# Shaping a minibinder for a VOC family protein

The target, a VOC family protein from Actinomycetes, presents strands and loops in which aromatic and aliphatic side chains lie among charged and polar groups. A binder must cover the oily surfaces while leaving the polar groups with partners or access to water.

Target sequence: MFPTTTIFITRYVADHEAAIQWYTDFFGEAASGVPVPNCREWEPRPGVIFQVIEQPDQAGSTTFTFGVEDLAGVRTRLAETSLTEETSWQVKGFDALTYTEYADPEGVRTGLLNISPR

Starting minibinder, 89 residues: NEEEEEKEELKKELLEFAEKALKQMKKDYKKSGGTDEEEFEYLLFLKGKRLLFLALQQLKQLPAFDKDKDIDEFAEKFQKIVDKVKKDV

A model of the two together, with the target as the first chain:
């Protein structure tokens, strides 16, 4: 088990307004975060971020992203497995912000991000 | 072309959105009685990093997105926004 800093649970939807209202009713409160225009976030507990993202061509899908401090170490271990990175990118700045993504056996996108706790 | 124009318009929109969010964070920090400049700069960096990740995830959905060029170019512009918000302390 690698230490996880932040967990993103992301729901992709076509009708953003309807989904926002549904999850507002479900959680009993309005989204506490709007990090980008097409995203609304709830934080049901510290370090767990639930996102509703408007992207019609991926509507109905869910993804998971796990924040880790030692992403390089985790990637080194995963490279010793049969798991294969589907996509990755890195920013030169921001402490080399890096994202990598895997697909589980059902095609569910599962990502890793080098991000610290709040 | 239209795809490149759409990409540049989204970049501008994301940068403006991020600036507003970071400025609001600064206002909230000051309202809560925050005075520790080093603490604020660290929180700003963490928030900036998270916003940059999400902005890049949105930007990469565009057909014109060029992974080898746009990531670092956008991140440099994003860093300028973070620096601007930091200076207004």
């Amino acid at each position: 088990m690698f230490p996880t800093t932040t967990i993103f649970i992301t729901r992709y939807v076509a009708d953003h307004e309807a989904a926002i209202q549904w999850y507002t009713d479900f959680f009993g409160e309005a989204a506490s975060g709007v990090p980008v225009p097409n995203c609304r976030e709830w934080e049901p507990r510290p370090g767990v971020i639930f996102q509703v993202i408007e992207q019609p061509d991926q509507a109905g899908s869910t993804t998971f992203t796990f924040g880790v401090e030692d992403l390089a170490g985790v990637r080194t271990r995963l490279a010793e497995t049969s798991l294969t990175e589907e996509t990755s990118w890195q920013v030169k700045g921001f402490d080399a912000l890096t994202y990598t993504e895997y697909a589980d056996p059902e095609g569910v996108r599962t990502g890793l991000l080098n991000i610290s706790p709040r | 072309n239209e795809e490149e124009e759409e990409k540049e318009e989204l970049k501008k929109e994301l940068l403006e959105f991020a600036e507003k969010a970071l400025k609001q964070m600064k206002k909230d920090y000051k309202k809560s009685g925050g005075t520790d400049e080093e603490e604020f700069e660290y929180l700003l960096f963490l928030k900036g990093k998270r916003l940059l990740f999400l902005a890049l995830q949105q930007l990469k959905q565009l057909p014109a997105f060029d992974k080898d060029k746009d990531i670092d170019e956008f991140a440099e512009k994003f860093q300028k926004i973070v620096d601007k918000v930091k200076k207004d302390v």

All structures and binding outcomes here are computed rather than measured. Each round makes substitutions in the working design, the best binder so far. Target residues are always identified as such, and all others belong to the binder.

## Helix 2 and its neighbours

Problem 1. On helix 2, Leu56 rests against target Trp89, which Lys60 only grazes. What does Leu56Phe + Lys60Leu do?

Solution. Predicted binding is essentially unchanged, and the starting design stays. Both new side chains meet target Trp89, and Phe56 also reaches target Val91, so extra nonpolar contact here seems insufficient by itself.

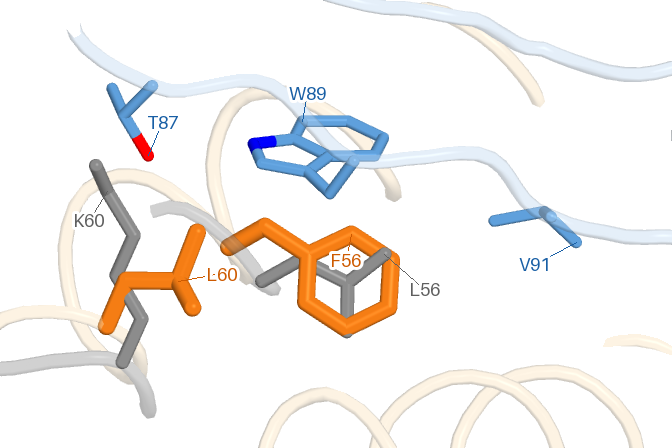
Leu56Phe + Lys60Leu near target Trp89 and Val91, with old side chains gray, new ones orange and target residues blue. Each close-up shows one of several predicted models, with close polar atoms joined by dashes; a bond that most other predictions lack is treated as absent in the text.

Problem 2. Gln57 hydrogen-bonds to target Trp89, and Lys67, on helix 3, to the backbone of target Ser88. How does Gln57Tyr + Lys67Ile fare?

Solution. It is predicted to bind about as well and is not kept. Tyr57 hydrogen-bonds to target Glu101 and Arg109, while Ile67 touches target Trp89. The new interactions may simply offset those lost.

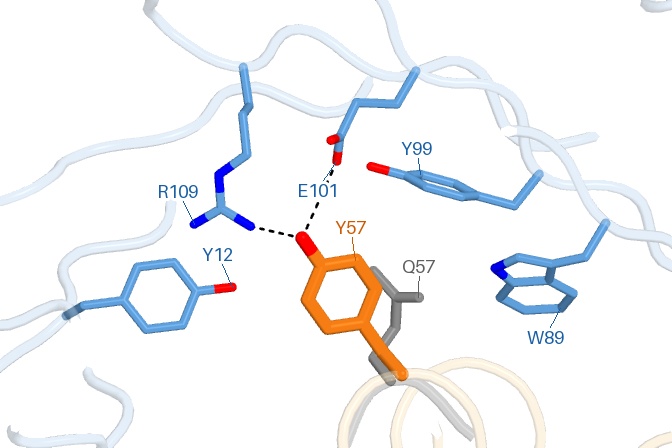
Gln57Tyr among target Trp89, Tyr99, Glu101 and Arg109.

Problem 3. Gln61 hydrogen-bonds to target Gln55. What follows from Gln61Leu?

Solution. Predicted binding holds level, and Gln61 stays. Leucine keeps the contact without the hydrogen bond, which suggests that this bond contributes little.

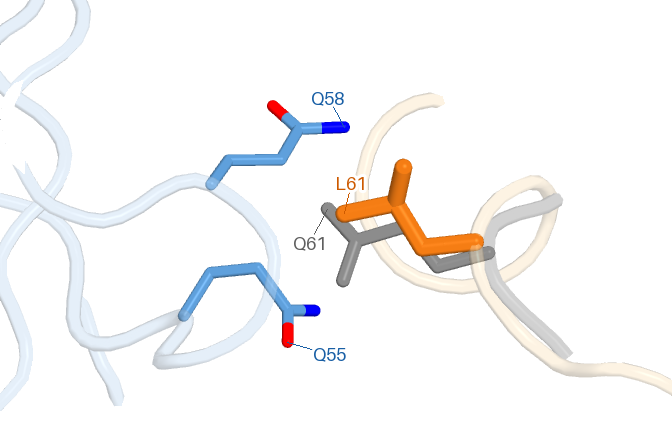
Gln61Leu beside target Gln55 and Gln58.

Problem 4. Gln58 lies against Asn38 in a target loop. What is the effect of Gln58Tyr?

Solution. It is predicted to strengthen binding and enters the working design. Tyr58 still meets target Asn38, and Lys49 gains a hydrogen bond to the backbone of target Phe94. The ring may cover the loop better, though its contacts do not establish this.

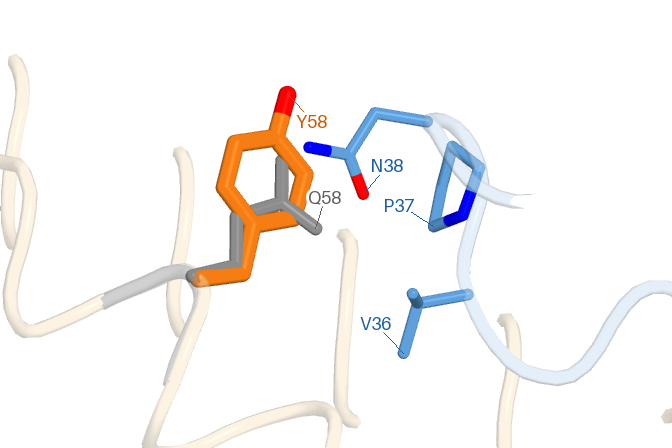
Gln58Tyr beside target Val36, Pro37 and Asn38.

## Between the target's loops

Problem 5. Lys49, on helix 2, hydrogen-bonds to the backbone of target Phe94 and Asn114. Ile71, on helix 3, touches target Trp89 and Val91. What does Lys49Phe + Ile71Thr do?

Solution. Predicted binding is greatly reduced, and the pair is dropped. Phe49 touches more of the target but cannot make those hydrogen bonds, and Thr71 loses target Trp89. Either loss could be responsible.

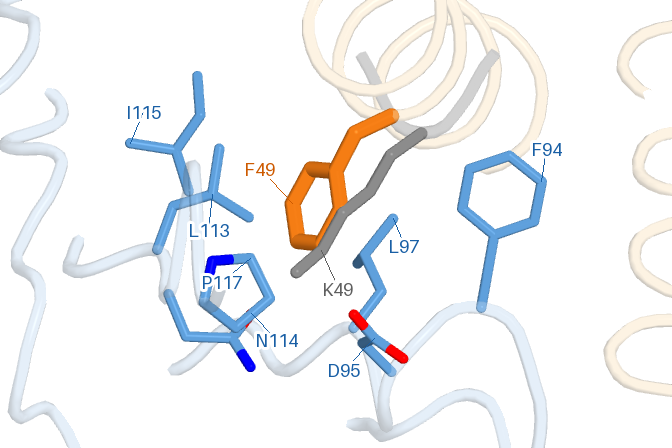
Lys49Phe among target Phe94, Leu97 and Asn114.

Problem 6. Lys49 has those same backbone bonds, while Leu54 sits against target Pro35 and Val36. How does Lys49Glu + Leu54Met compare?

Solution. Predicted binding is about the same, so neither is kept. Glu49 hydrogen-bonds to target Ser116 instead, and Met54 extends to target Cys39 and Gln51. A gain at one position could be masking a loss at the other.

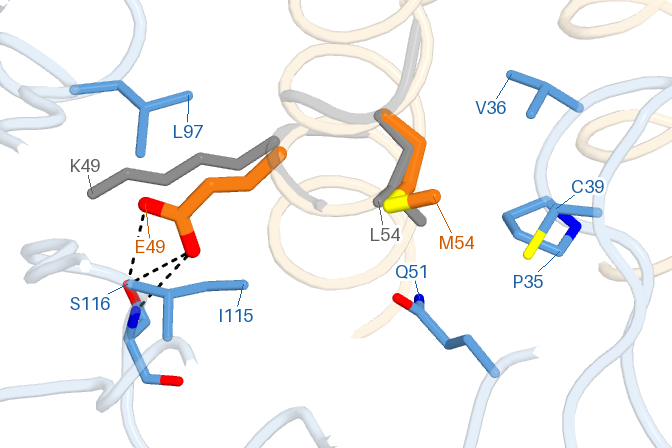
Lys49Glu + Leu54Met with target Cys39, Gln51 and Ser116.

Problem 7. Phe45, on helix 2, contacts target Phe94 and Asp95, while Lys67 now only brushes target Ser88. What comes of Phe45Arg + Lys67Leu?

Solution. The variant is predicted to bind better and becomes the working design. Arg45 has no lasting target contact, Leu67 meets target Trp89, and Tyr42 gains a hydrogen bond to the backbone of target Pro117. Leucine plausibly suits the indole ring, but the two effects cannot be separated.

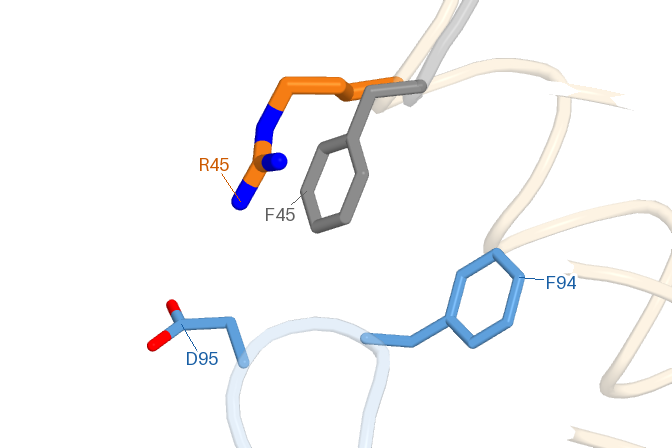
Phe45Arg near target Phe94 and Asp95.

Problem 8. Leu52 nestles against target Phe94 and Leu97, and Gln57 hydrogen-bonds to target Trp89. What happens with Leu52Trp + Gln57Met?

Solution. The pair is predicted to weaken binding sharply and is discarded. Trp52 adds target Val91, and Met57 touches target Trp89 without the hydrogen bond. Round 2 gave up that bond at no net cost, so tryptophan's bulk is a plausible but unproven cause.

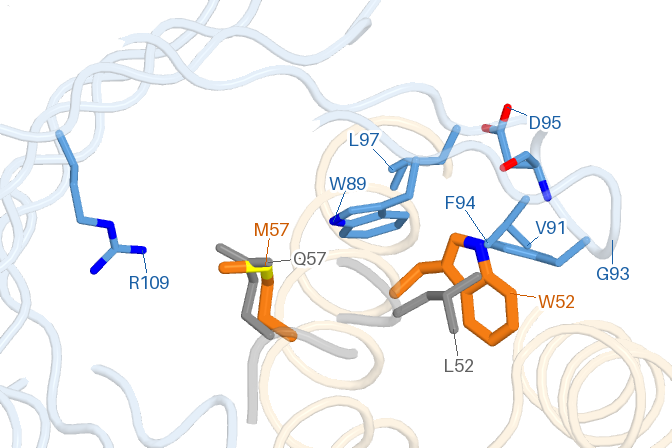
Leu52Trp + Gln57Met with target Trp89, Val91, Phe94 and Leu97.

Problem 9. Leu54 now contacts only target Pro35, and Leu56 leans on target Trp89. What does Leu54Met + Leu56Ile do?

Solution. Predicted binding is improved, and both are carried forward. Met54 spans target Pro35, Val36, Cys39 and Gln51, while Ile56 keeps target Trp89. Methionine's long, flexible chain probably fills space that leucine leaves open, although no round tests it alone.

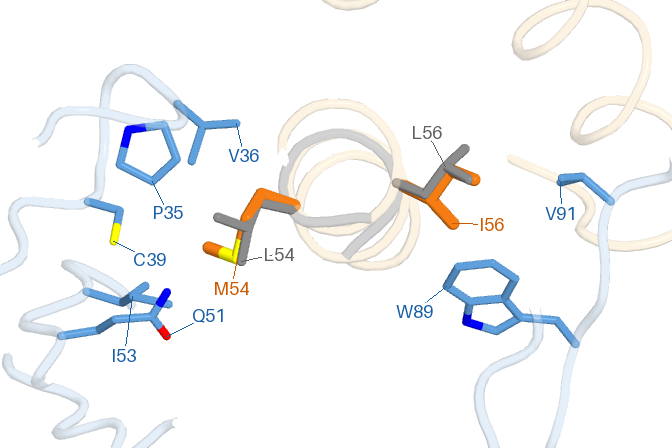
Leu54Met + Leu56Ile with target Pro35, Cys39, Gln51 and Trp89.

## Along the length of helix 2

Problem 10. Lys49 bridges the backbone of target Phe94 and Asn114, while Lys60 skims target Trp89. How does Lys49Gln + Lys60Tyr fare?

Solution. It is predicted to bind worse, so both lysines stay. Gln49 keeps the bond to target Phe94 but loses target Asn114, and Tyr60 scarcely reaches target Thr87. Glutamine's shorter reach or the loss of either positive charge may matter.

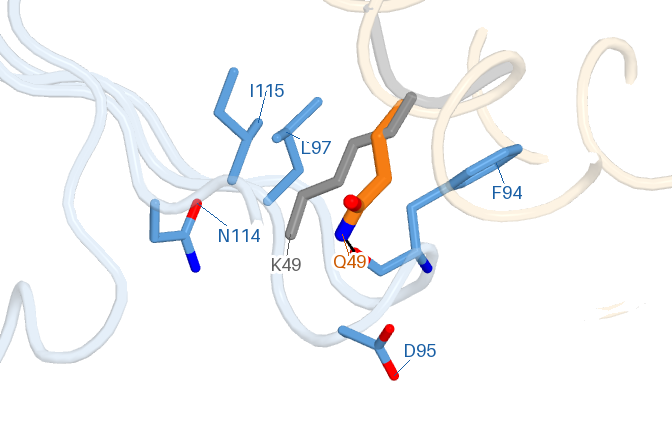
Lys49Gln with target Phe94, Leu97 and Asn114.

Problem 11. Arg45 has no regular target partner, and Gln61 hydrogen-bonds to target Gln55. What follows from Arg45Trp + Gln61Phe?

Solution. Predicted binding hardly moves, and the working design stands. Trp45 meets target Phe94 and Asp95, and Phe61 meets target Tyr12, Gln55 and Gln58. Tyr42 loses its bond to target Pro117, perhaps cancelling any benefit.

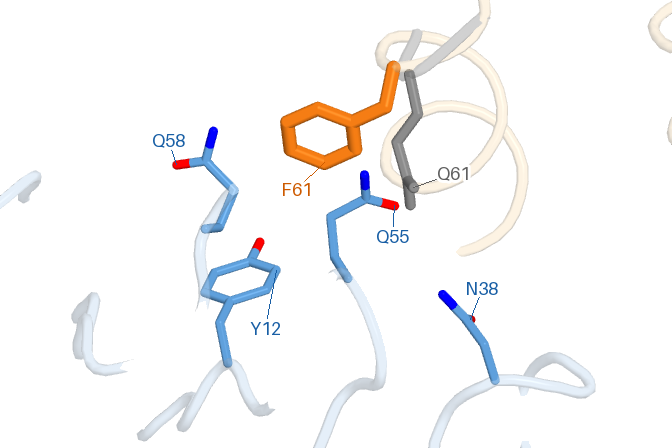
Gln61Phe among target Tyr12, Gln55 and Gln58.

Problem 12. Gly48 lies just within reach of target Phe94, and Met54 stretches from target Pro35 to target Gln51. What is the effect of Gly48Leu + Met54Val?

Solution. Predicted binding is much reduced, and neither is kept. Leu48 finds no stable target contact, and Val54 falls short of target Cys39 and Gln51. Valine may leave a gap, or leucine may crowd the space around the former glycine.

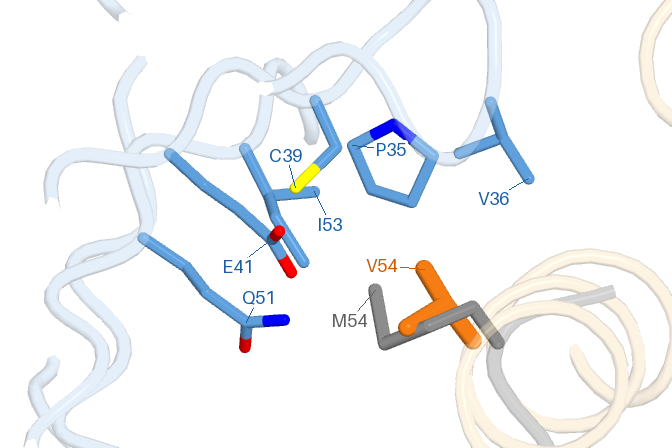
Met54Val with target Pro35, Val36, Cys39 and Gln51.

## The flanking helices and the rim

Problem 13. Phe17, on helix 1, covers the target loop from Val34 to Pro37. Gln79, on helix 3, touches target Phe94. What does Phe17Val + Gln79Arg do?

Solution. The pair is predicted to weaken binding and is set aside. Val17 only grazes the loop, whereas Arg79 retains target Phe94. Losing the broad aromatic cover is the likelier cause.

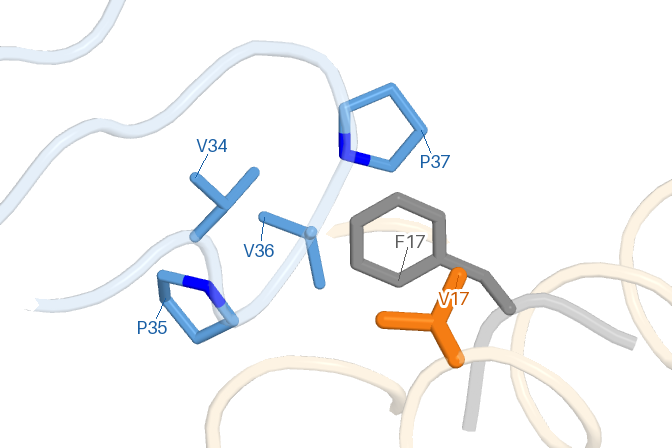
Phe17Val beside the target loop from Val34 to Pro37.

Problem 14. Leu67 and Ile71 both contact target Trp89, and Ile71 also meets target Val91. How does Leu67Ile + Ile71Gly compare?

Solution. It is predicted to bind worse and is not adopted. Ile67 reaches both target residues, but Gly71 has almost no contact. Glycine removes a nonpolar side chain and may also loosen the helix.

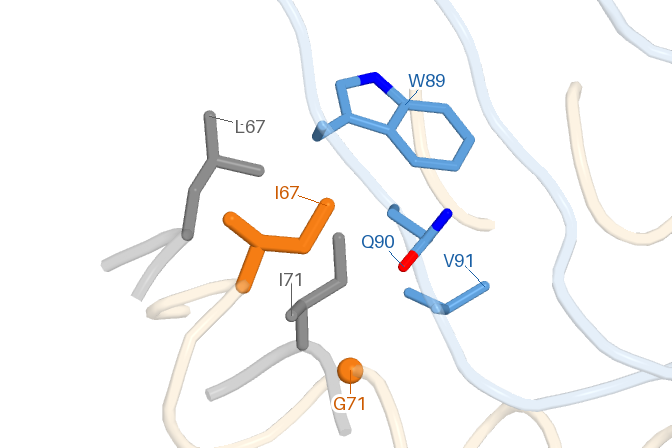
Leu67Ile + Ile71Gly near target Trp89 and Val91.

Problem 15. Lys60 makes only glancing contact with target Trp89. What comes of Lys60Glu?

Solution. Predicted binding is reduced, so lysine remains. Glu60 is just as peripheral, but Gln57 loses its hold on target Trp89 and Tyr99. The charge reversal may act indirectly, since position 60's own contacts do not explain the result.

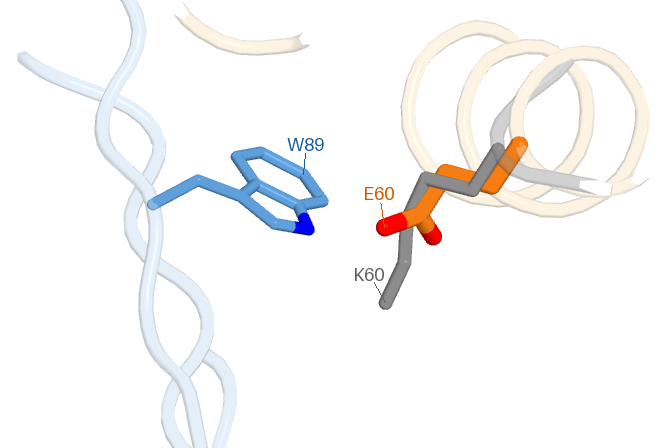
Lys60Glu near target Trp89.

Problem 16. Asp72, on helix 3, lies against target Lys92 and hydrogen-bonds to its backbone. What happens with Asp72Gln?

Solution. This substitution is predicted to weaken binding and is dropped. Gln72 keeps only the backbone bond, and Leu67 slips off target Trp89. A negative charge near the target lysine may help, even though the working design shows no salt bridge there.

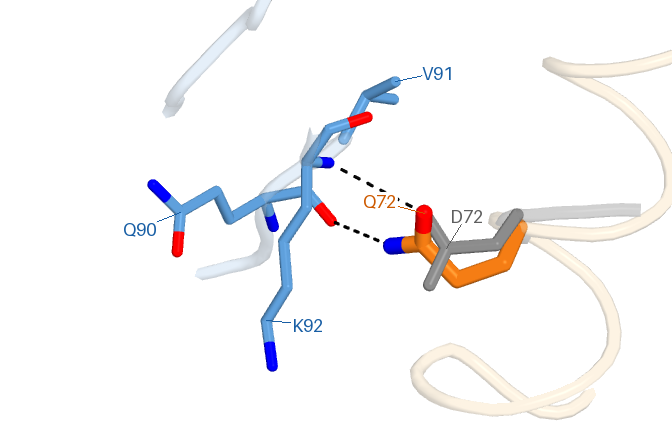
Asp72Gln beside target Val91 and Lys92.

## Around target Pro35 and Glu41

Problem 17. Arg50, on helix 2, forms a salt bridge with target Glu41, and Met54 contacts target Pro35, Val36, Cys39 and Gln51. What does Arg50Lys + Met54Phe do?

Solution. Predicted binding is roughly unchanged, and the working design stays. Lys50 preserves the salt bridge, both new residues touch target Phe8, and Phe54 still reaches target Gln51. Similar charge and reach appear to suffice.

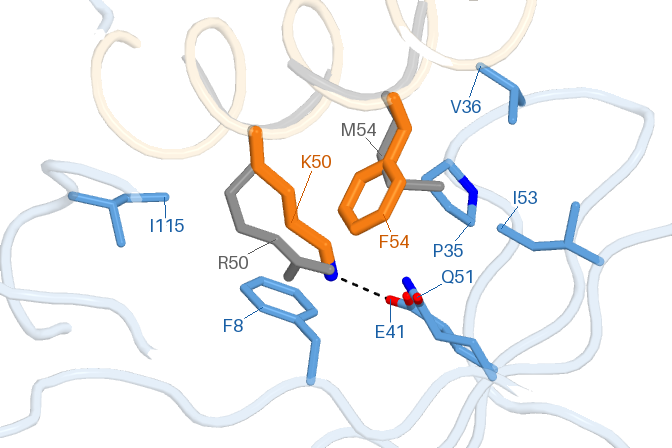
Arg50Lys + Met54Phe with target Phe8, Pro35, Glu41 and Gln51.

Problem 18. Ala55 lightly brushes target Val36, while Tyr58 now lies across target Val36, Pro37 and Asn38. How does Ala55Leu + Tyr58Gln fare?

Solution. It is predicted to bind far worse and is rejected. Leu55 settles against target Val36, but Gln58 retains only target Asn38. Round 4 suggests that losing the ring is costly, and the larger residue at 55 may add strain.

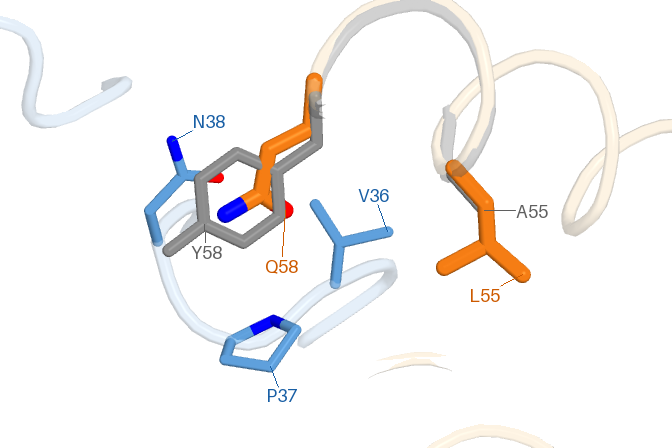
Ala55Leu + Tyr58Gln beside target Val36, Pro37 and Asn38.

## The whole interface

The best design is the one from round 9, carrying Phe45Arg + Leu54Met + Leu56Ile + Gln58Tyr + Lys67Leu. It is predicted to bind far better than the start, with a confidently modelled interface.

Final sequence: NEEEEEKEELKKELLEFAEKALKQMKKDYKKSGGTDEEEFEYLLRLKGKRLLFMAIQYLKQLPAFDLDKDIDEFAEKFQKIVDKVKKDV

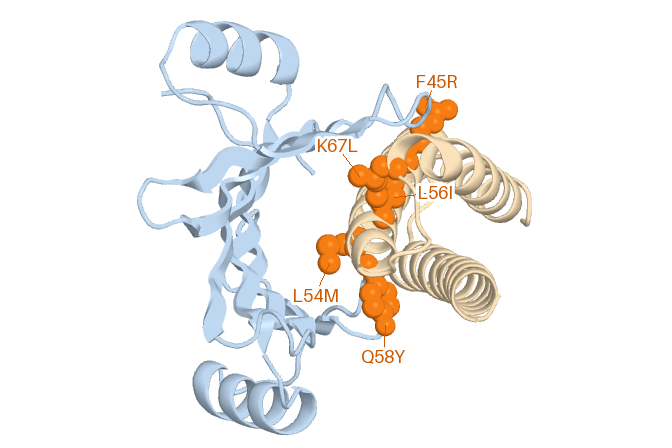
The final complex, with the target pale blue, the binder pale orange and side chains that differ from the start as orange spheres.

Along the target stretch from Val34 to Cys39, the predictions favor broad or long side chains: an aromatic ring at binder position 17, methionine or possibly phenylalanine at 54, and tyrosine at 58, the only gain isolated by a single substitution. Around target Trp89 and Val91, they favor aliphatic residues at binder positions 56, 67 and 71. Phe53 also meets target Trp89, and Phe78 and Val82 meet target Phe94, but these positions are untested.

Among polar residues, the predictions favor keeping Lys49 against the target backbone, a positive charge at 50 opposite target Glu41, and Asp72 beside target Lys92. Position 61 appears tolerant.

They argue directly against glutamate at 60 and glutamine at 72. With less certainty, because the evidence comes from paired substitutions, they also argue against small side chains at 17, 54 and 71, phenylalanine or glutamine at 49, and added bulk at 48, 52 and 55.